Engineer: The target is a DUF190 domain-containing protein from Nocardia: MGATPVGEWQSAARLTVLLDEDDKWQHRPLYHEIVTRARDYGLAGASVWRGVEGYGSSSRIHTSRILDLADHLPVMVMVVDETARLRAFVTDNADLFAAVNVALSPVEVWLGAVR

The starting minibinder is: SETAYLDAYFKGEDNKGKTFKLKIRFRLEKKGGGWNVTIAEARLPNPNPSAIFRAEAREVAEALKEWLLERLK

Predicted starting complex, target first:
Amino acid sequence: MGATPVGEWQSAARLTVLLDEDDKWQHRPLYHEIVTRARDYGLAGASVWRGVEGYGSSSRIHTSRILDLADHLPVMVMVVDETARLRAFVTDNADLFAAVNVALSPVEVWLGAVR
Amino acid sequence: SETAYLDAYFKGEDNKGKTFKLKIRFRLEKKGGGWNVTIAEARLPNPNPSAIFRAEAREVAEALKEWLLERLK
């Protein structure tokens, strides 16, 4: 185990995955499988954001599209890690990502310690 | 044009089990053949949200805005 280096800004990325809570992979919740594989891949961490309640309203007429959106809010998985690691993760798990909305955004992180 | 609101409540959880709450109000405005979607409000009811949490919540809200635009096409 090496010494902890002085903090510095590092280039990184955020992987953002949007999917339906009801999406399945081999009869299991897809979002849960993505989180599990990210953990097993050794990625630094994942956040899961789940829609718990939605309320739609219209000032004129009842719009079924708005009500449907309110009832089917998405699940989002967000992972911050090195860009190359996130790219490799998506490539190595292409079976999971074939039918989901995936984005990779650059970020800079302040890291006080390297592990 | 037709104006609607969508209030969306999210619960976030990180890999250490720490939980976060986020409320987003979207204003949806039908103009001609399409929809205009704006974030009318985004609240983080956590008492002392970290700068990292605030940044992630903003990314969540922007991602949801794009998700809504796609679903409204």

Analyst: All structures and binding outcomes here are computed predictions, not measurements.

Engineer: What is your verdict on the binder mutations A4->L/L6->S: a help, a hindrance, or neither?

Analyst: A large hindrance to predicted binding. On the binder's first strand, A4 rests against target S58 and I66, and L6 against target A70. The variant has no reliable bound structure. Losing leucine's hydrophobic surface may matter, but the two effects can't be separated.

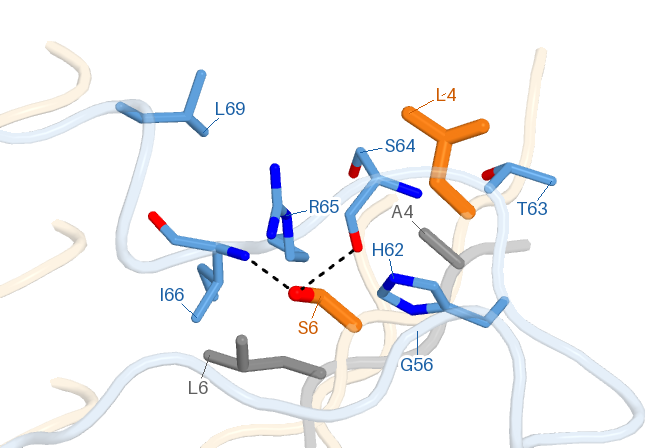
A4->L/L6->S, with old side chains gray, new ones orange and target residues, including I66 and L69, blue. Here and below, any dashes link polar atoms that lie close in one sampled model; only those that persist from model to model count as bonds in the text.

Engineer: Is the interaction likely to be reinforced by F10->D?

Analyst: No, likely undermined severely. Binder F10 lies against target W49, R50, G51, L73, P74 and M76. With aspartate, no convincing complex emerges, probably because burying a charge in that largely hydrophobic patch is costly.

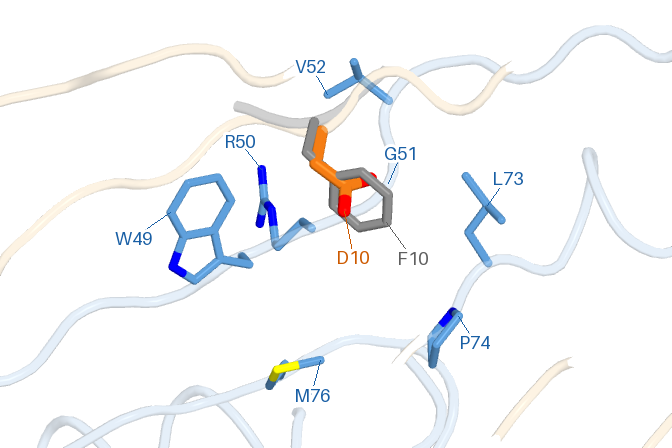
F10->D with target W49, L73, P74 and M76.

Engineer: Does L28->F weaken or strengthen binding?

Analyst: It weakens predicted binding. On the binder's second strand, L28 only grazes target I66, while phenylalanine meets both I66 and L69. However, binder A4, W67 and K73 lose contacts with that same target helix, so the ring may displace its neighbours.

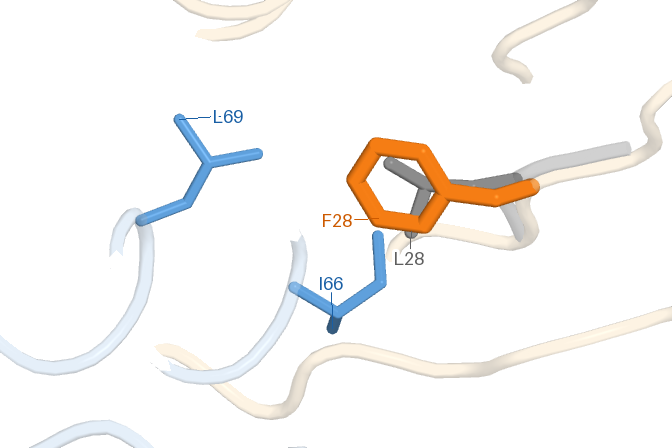
L28->F with target I66 and L69.

Engineer: Is L6->V/F53->T neutral as far as binding goes?

Analyst: No, it's predicted to be highly detrimental. Binder L6 touches target A70, and F53, on the binder's helix, touches target W49. With both shortened, the binder can't be placed reliably, and either mutation could be responsible.

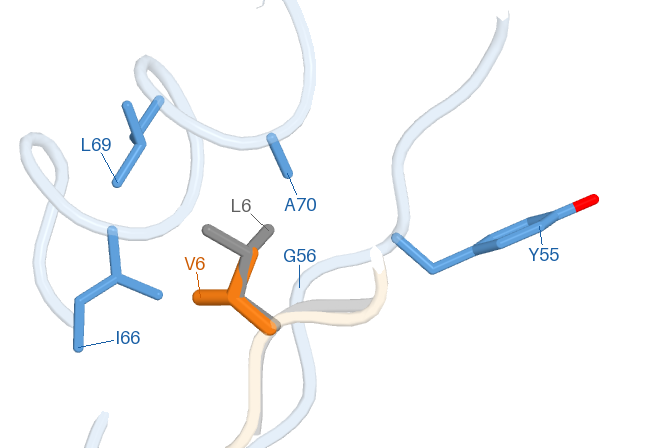
L6->V with target I66, L69 and A70.

Engineer: Is L6->R a help, a hindrance, or neither?

Analyst: A major hindrance in the prediction. Leucine's contact with target A70 gives way to an uncertain binding arrangement. This variant isolates binder position 6, suggesting that a long, charged side chain fits poorly against the target helix.

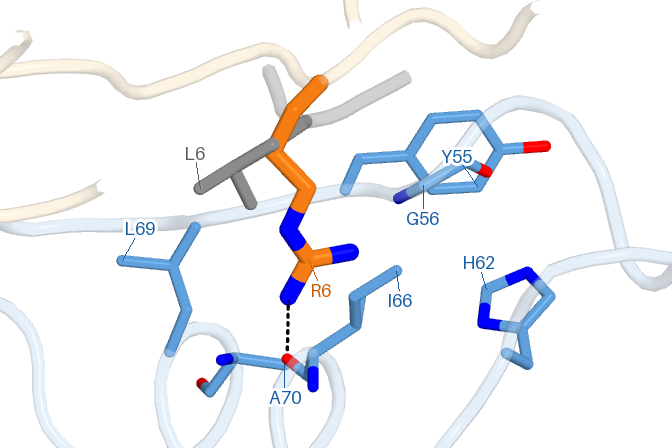
L6->R with target Y55, I66, L69 and A70.

Engineer: Is A8->L likely to reinforce the interaction?

Analyst: No, it's expected to undermine it greatly. Binder A8 tucks against target L73, whereas leucine merely brushes E53, G54 and L73. Despite gains elsewhere, binder A4, L6 and E56 lose packing against target I66, A70 and W49, respectively. The extra bulk may shift the strand.

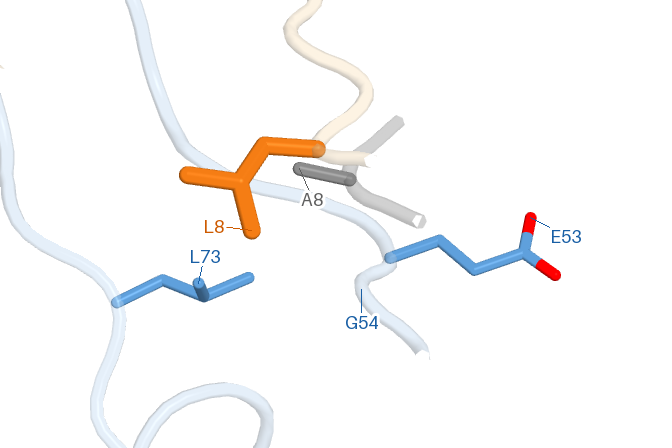
A8->L with target E53, G54 and L73.

Engineer: Does A8->L/E59->K weaken or strengthen binding?

Analyst: It sharply weakens modelled binding. Leucine again makes only glancing contacts. Binder E59 lies against target R14 and M78, while lysine loses M78 and brings a positive charge near R14. Repulsion is plausible, but A8->L alone already carries a large penalty.

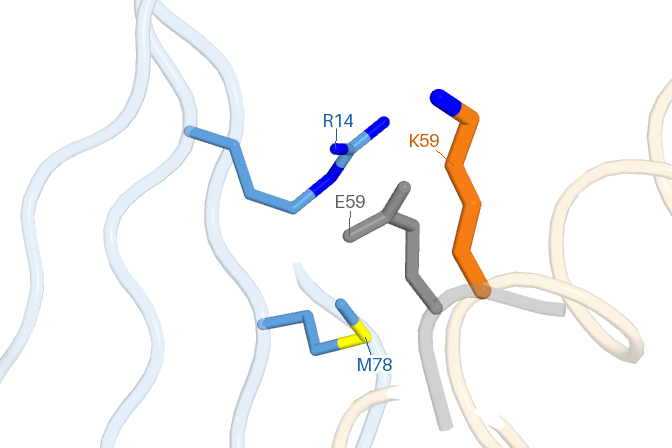
E59->K with target R14 and M78.

Engineer: Is A63->T a neutral change?

Analyst: No, it's predicted to be beneficial. On the binder's helix, A63 touches target L18. Threonine keeps that contact and reaches target M76, perhaps filling spare room over the sheet, although binder A4 loses target I66. This variant becomes the working design.

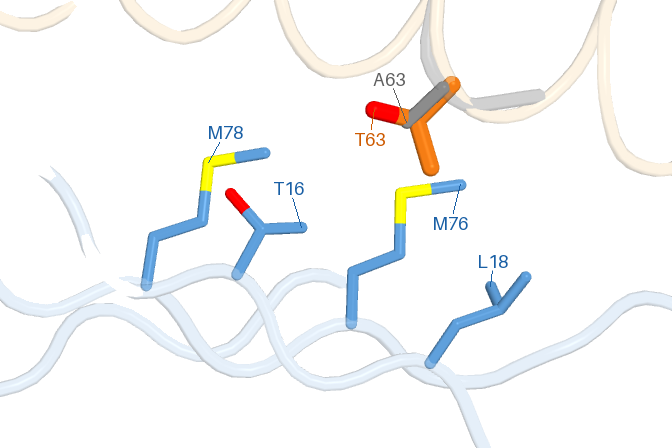
A63->T with target T16, L18, M76 and M78.

Engineer: How do you judge E2->S/L64->Y: help, hindrance, or neither?

Analyst: A predicted hindrance relative to the working design. Binder position 2 keeps touching target I61. Tyrosine retains leucine's contacts with target P74 and M76, adding L73 and a hydrogen bond to the P74 backbone. Yet binder A4, A8 and F10 each lose packing, which suggests crowding, though neither mutation is isolated.

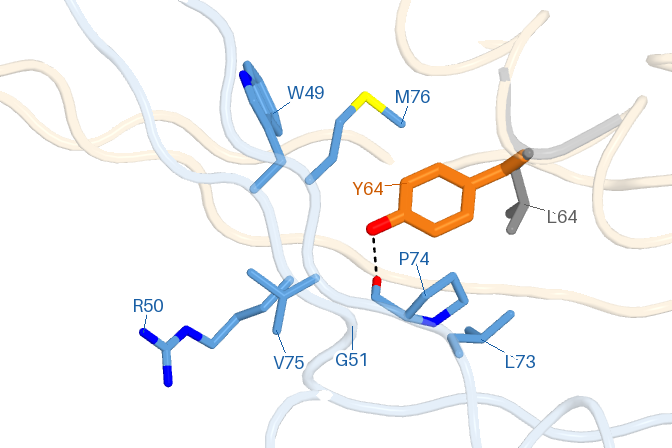
L64->Y with target L73, P74 and M76.

Engineer: Is the interaction likely to be reinforced by K11->Q/L64->E?

Analyst: No, likely undermined badly, with no dependable model of the complex. Binder K11 pairs with target R50 through the backbone, which glutamine could also do. That makes glutamate beside the nonpolar target P74 and M76 the likelier, but unproven, cause.

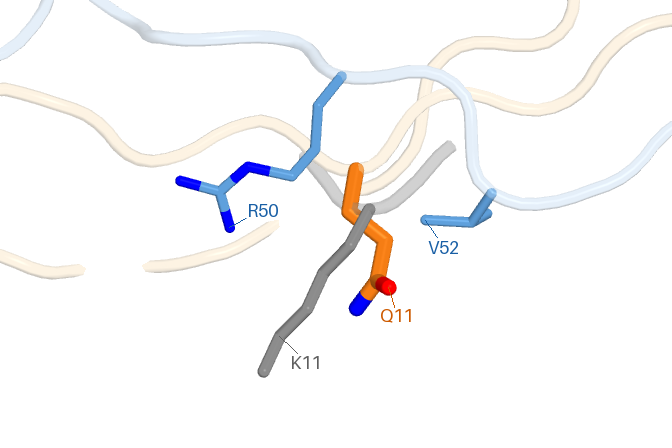
K11->Q with target R50 and V52.

Engineer: Does T3->I/K11->E weaken or strengthen binding?

Analyst: Neither; predicted binding is about steady. Binder T3 skims target S58 and S59 in the working design, while isoleucine forms a backbone hydrogen bond with S59. Glutamate keeps the backbone bond to target R50 and adds contact with V52. Backbone pairing may explain why charge reversal is tolerated. Neither mutation is kept.

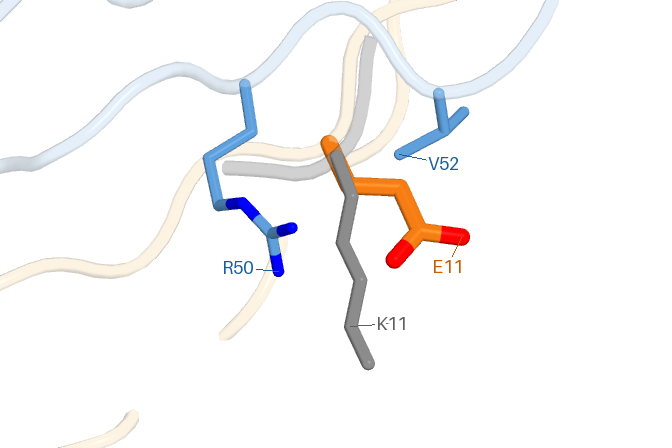
K11->E with target R50 and V52.

Engineer: Is Y9->V/N15->S neutral for binding?

Analyst: No, the computed effect is beneficial. Valine preserves the backbone bonds to target V52 and E53, trading side-chain contact with Y55 for V52, and its branched shape generally suits strands. Serine, in a binder loop, keeps asparagine's contact with target G45 and adds a backbone bond to A46. Either could contribute, and both join the working design.

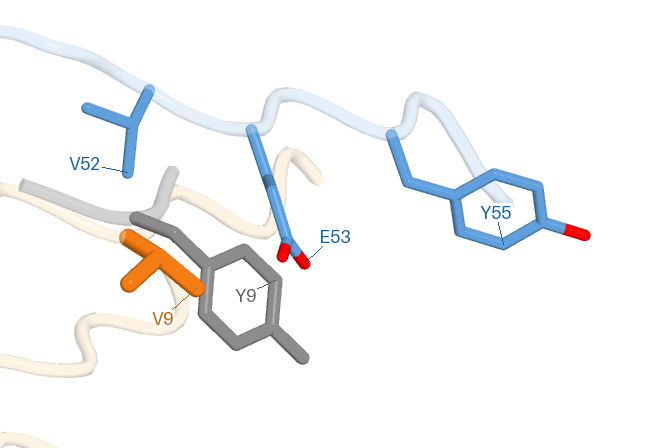
Y9->V with target V52, E53 and Y55.

Engineer: Would you call A8->R/R25->K a help, a hindrance, or neither?

Analyst: A hindrance, as modelled. The new arginine keeps alanine's contact with target L73 and hydrogen-bonds to the Y55 and A70 backbones. But binder L6, F10 and E56 lose interactions with target L69, P74 and W49, respectively. Binder position 25 has no consistent target contact either way, so bulk at position 8 is again the suspect.

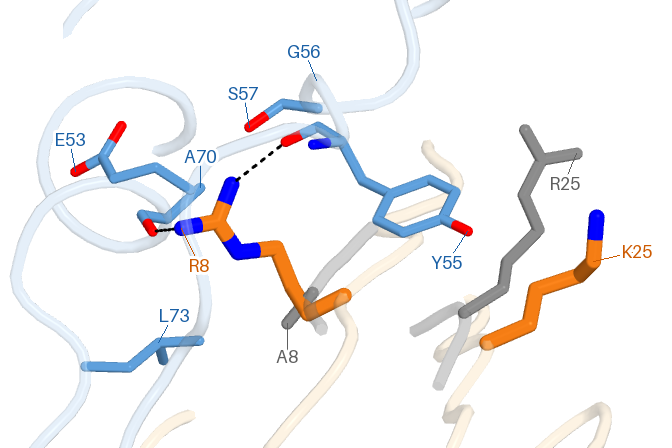
A8->R/R25->K with target Y55, A70 and L73.

Engineer: Is F53->A/L64->A likely to reinforce the interaction?

Analyst: Yes, it's expected to, though the contacts don't explain why. Binder position 53 gives up target W49, position 64 goes from resting against target P74 and M76 to grazing M76, and binder F10 loses target L73. Both mutations enter the working design, their separate contributions unknown.

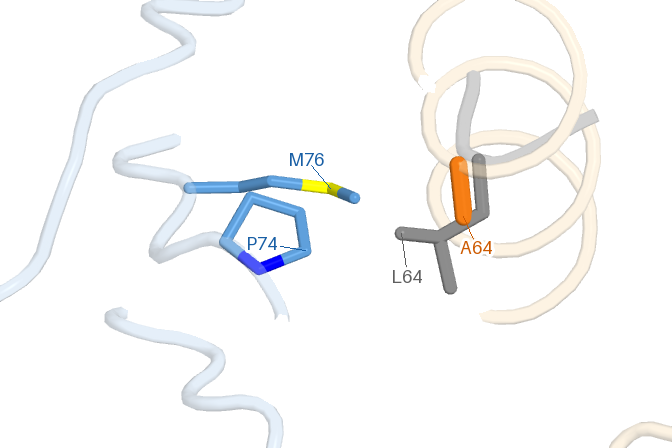
L64->A with target P74 and M76.

Engineer: Does F10->R/R71->K weaken or strengthen binding?

Analyst: It greatly weakens predicted binding, leaving no trustworthy bound arrangement. Binder F10 covers the patch around target W49, P74 and M76, while binder R71 forms a salt bridge with target D20 and touches L69. Charge at position 10 is a plausible cause, as with aspartate, but R71->K may contribute.

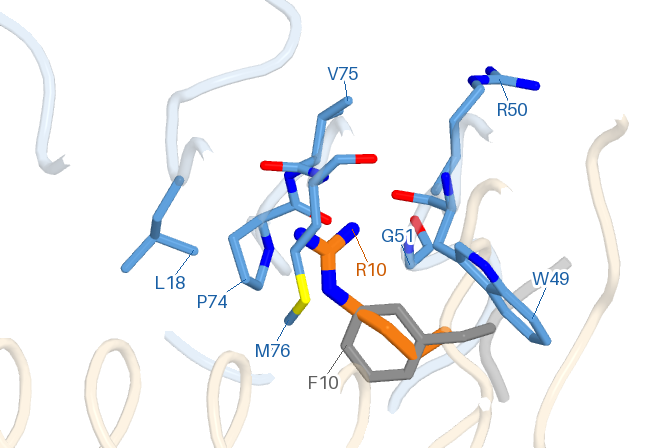
F10->R laid onto the earlier design's pose, with target W49, P74 and M76.

Engineer: Is F10->M/K11->R a neutral change?

Analyst: No, it's predicted to be detrimental. Methionine retains target W49, R50 and G51 but loses P74 and M76, and binder L6 loses target L69. Arginine reproduces lysine's contacts with target R50 and V52. This suggests that a flexible hydrophobic chain only partly replaces the broad ring.

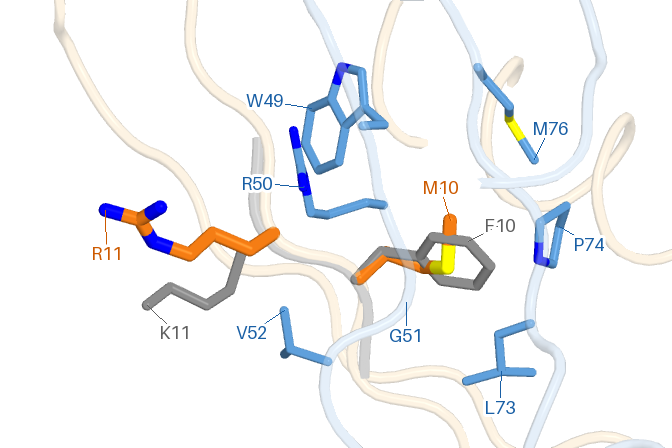
F10->M/K11->R with target W49, R50, V52, P74 and M76.

Engineer: Which design comes out best overall?

Analyst: The working design carrying Y9->V/N15->S/F53->A/A63->T/L64->A. It has a confidently modelled interface and is predicted to bind far better than the start.

Its sequence is: SETAYLDAVFKGEDSKGKTFKLKIRFRLEKKGGGWNVTIAEARLPNPNPSAIARAEAREVAETAKEWLLERLK

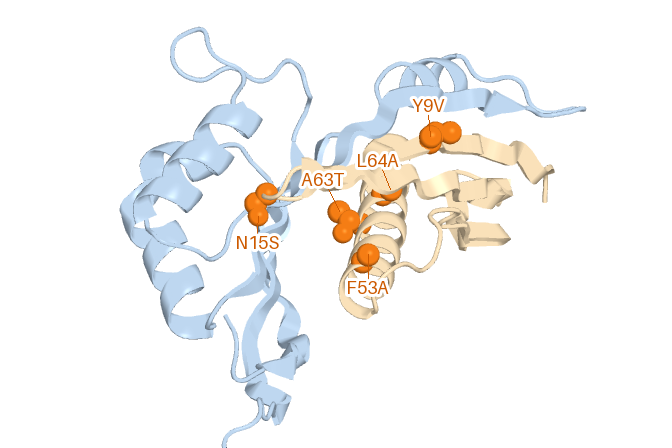
The final complex, with the target pale blue, the binder pale orange and side chains that differ from the start as orange spheres.

Engineer: What does this target want from a binder?

Analyst: The predictions favor a strand that extends the target's sheet, with binder positions 5, 7, 9, 11 and 13 pairing through their backbones along target V48 to S57. Between them, the binder does best with leucine at 6 against target L69 and A70, small alanine at 8 against L73, and phenylalanine at 10 over W49, P74 and M76. Binder V9 and S15 are favored as a pair.

On the binder's helix, modestly sized T63 is favored against target L18 and M76, as are alanines at binder positions 53 and 64 together. Binder E56 supplies hydrogen bonds, V60 and W67 hydrophobic packing, and R71 a salt bridge, though no variant isolates their value.

The predictions argue against charge at binder positions 6 and 10, and possibly 64, and against extra bulk at 8, 28 and probably 64. Larger side chains there add local contacts but tend to cost others along the interface.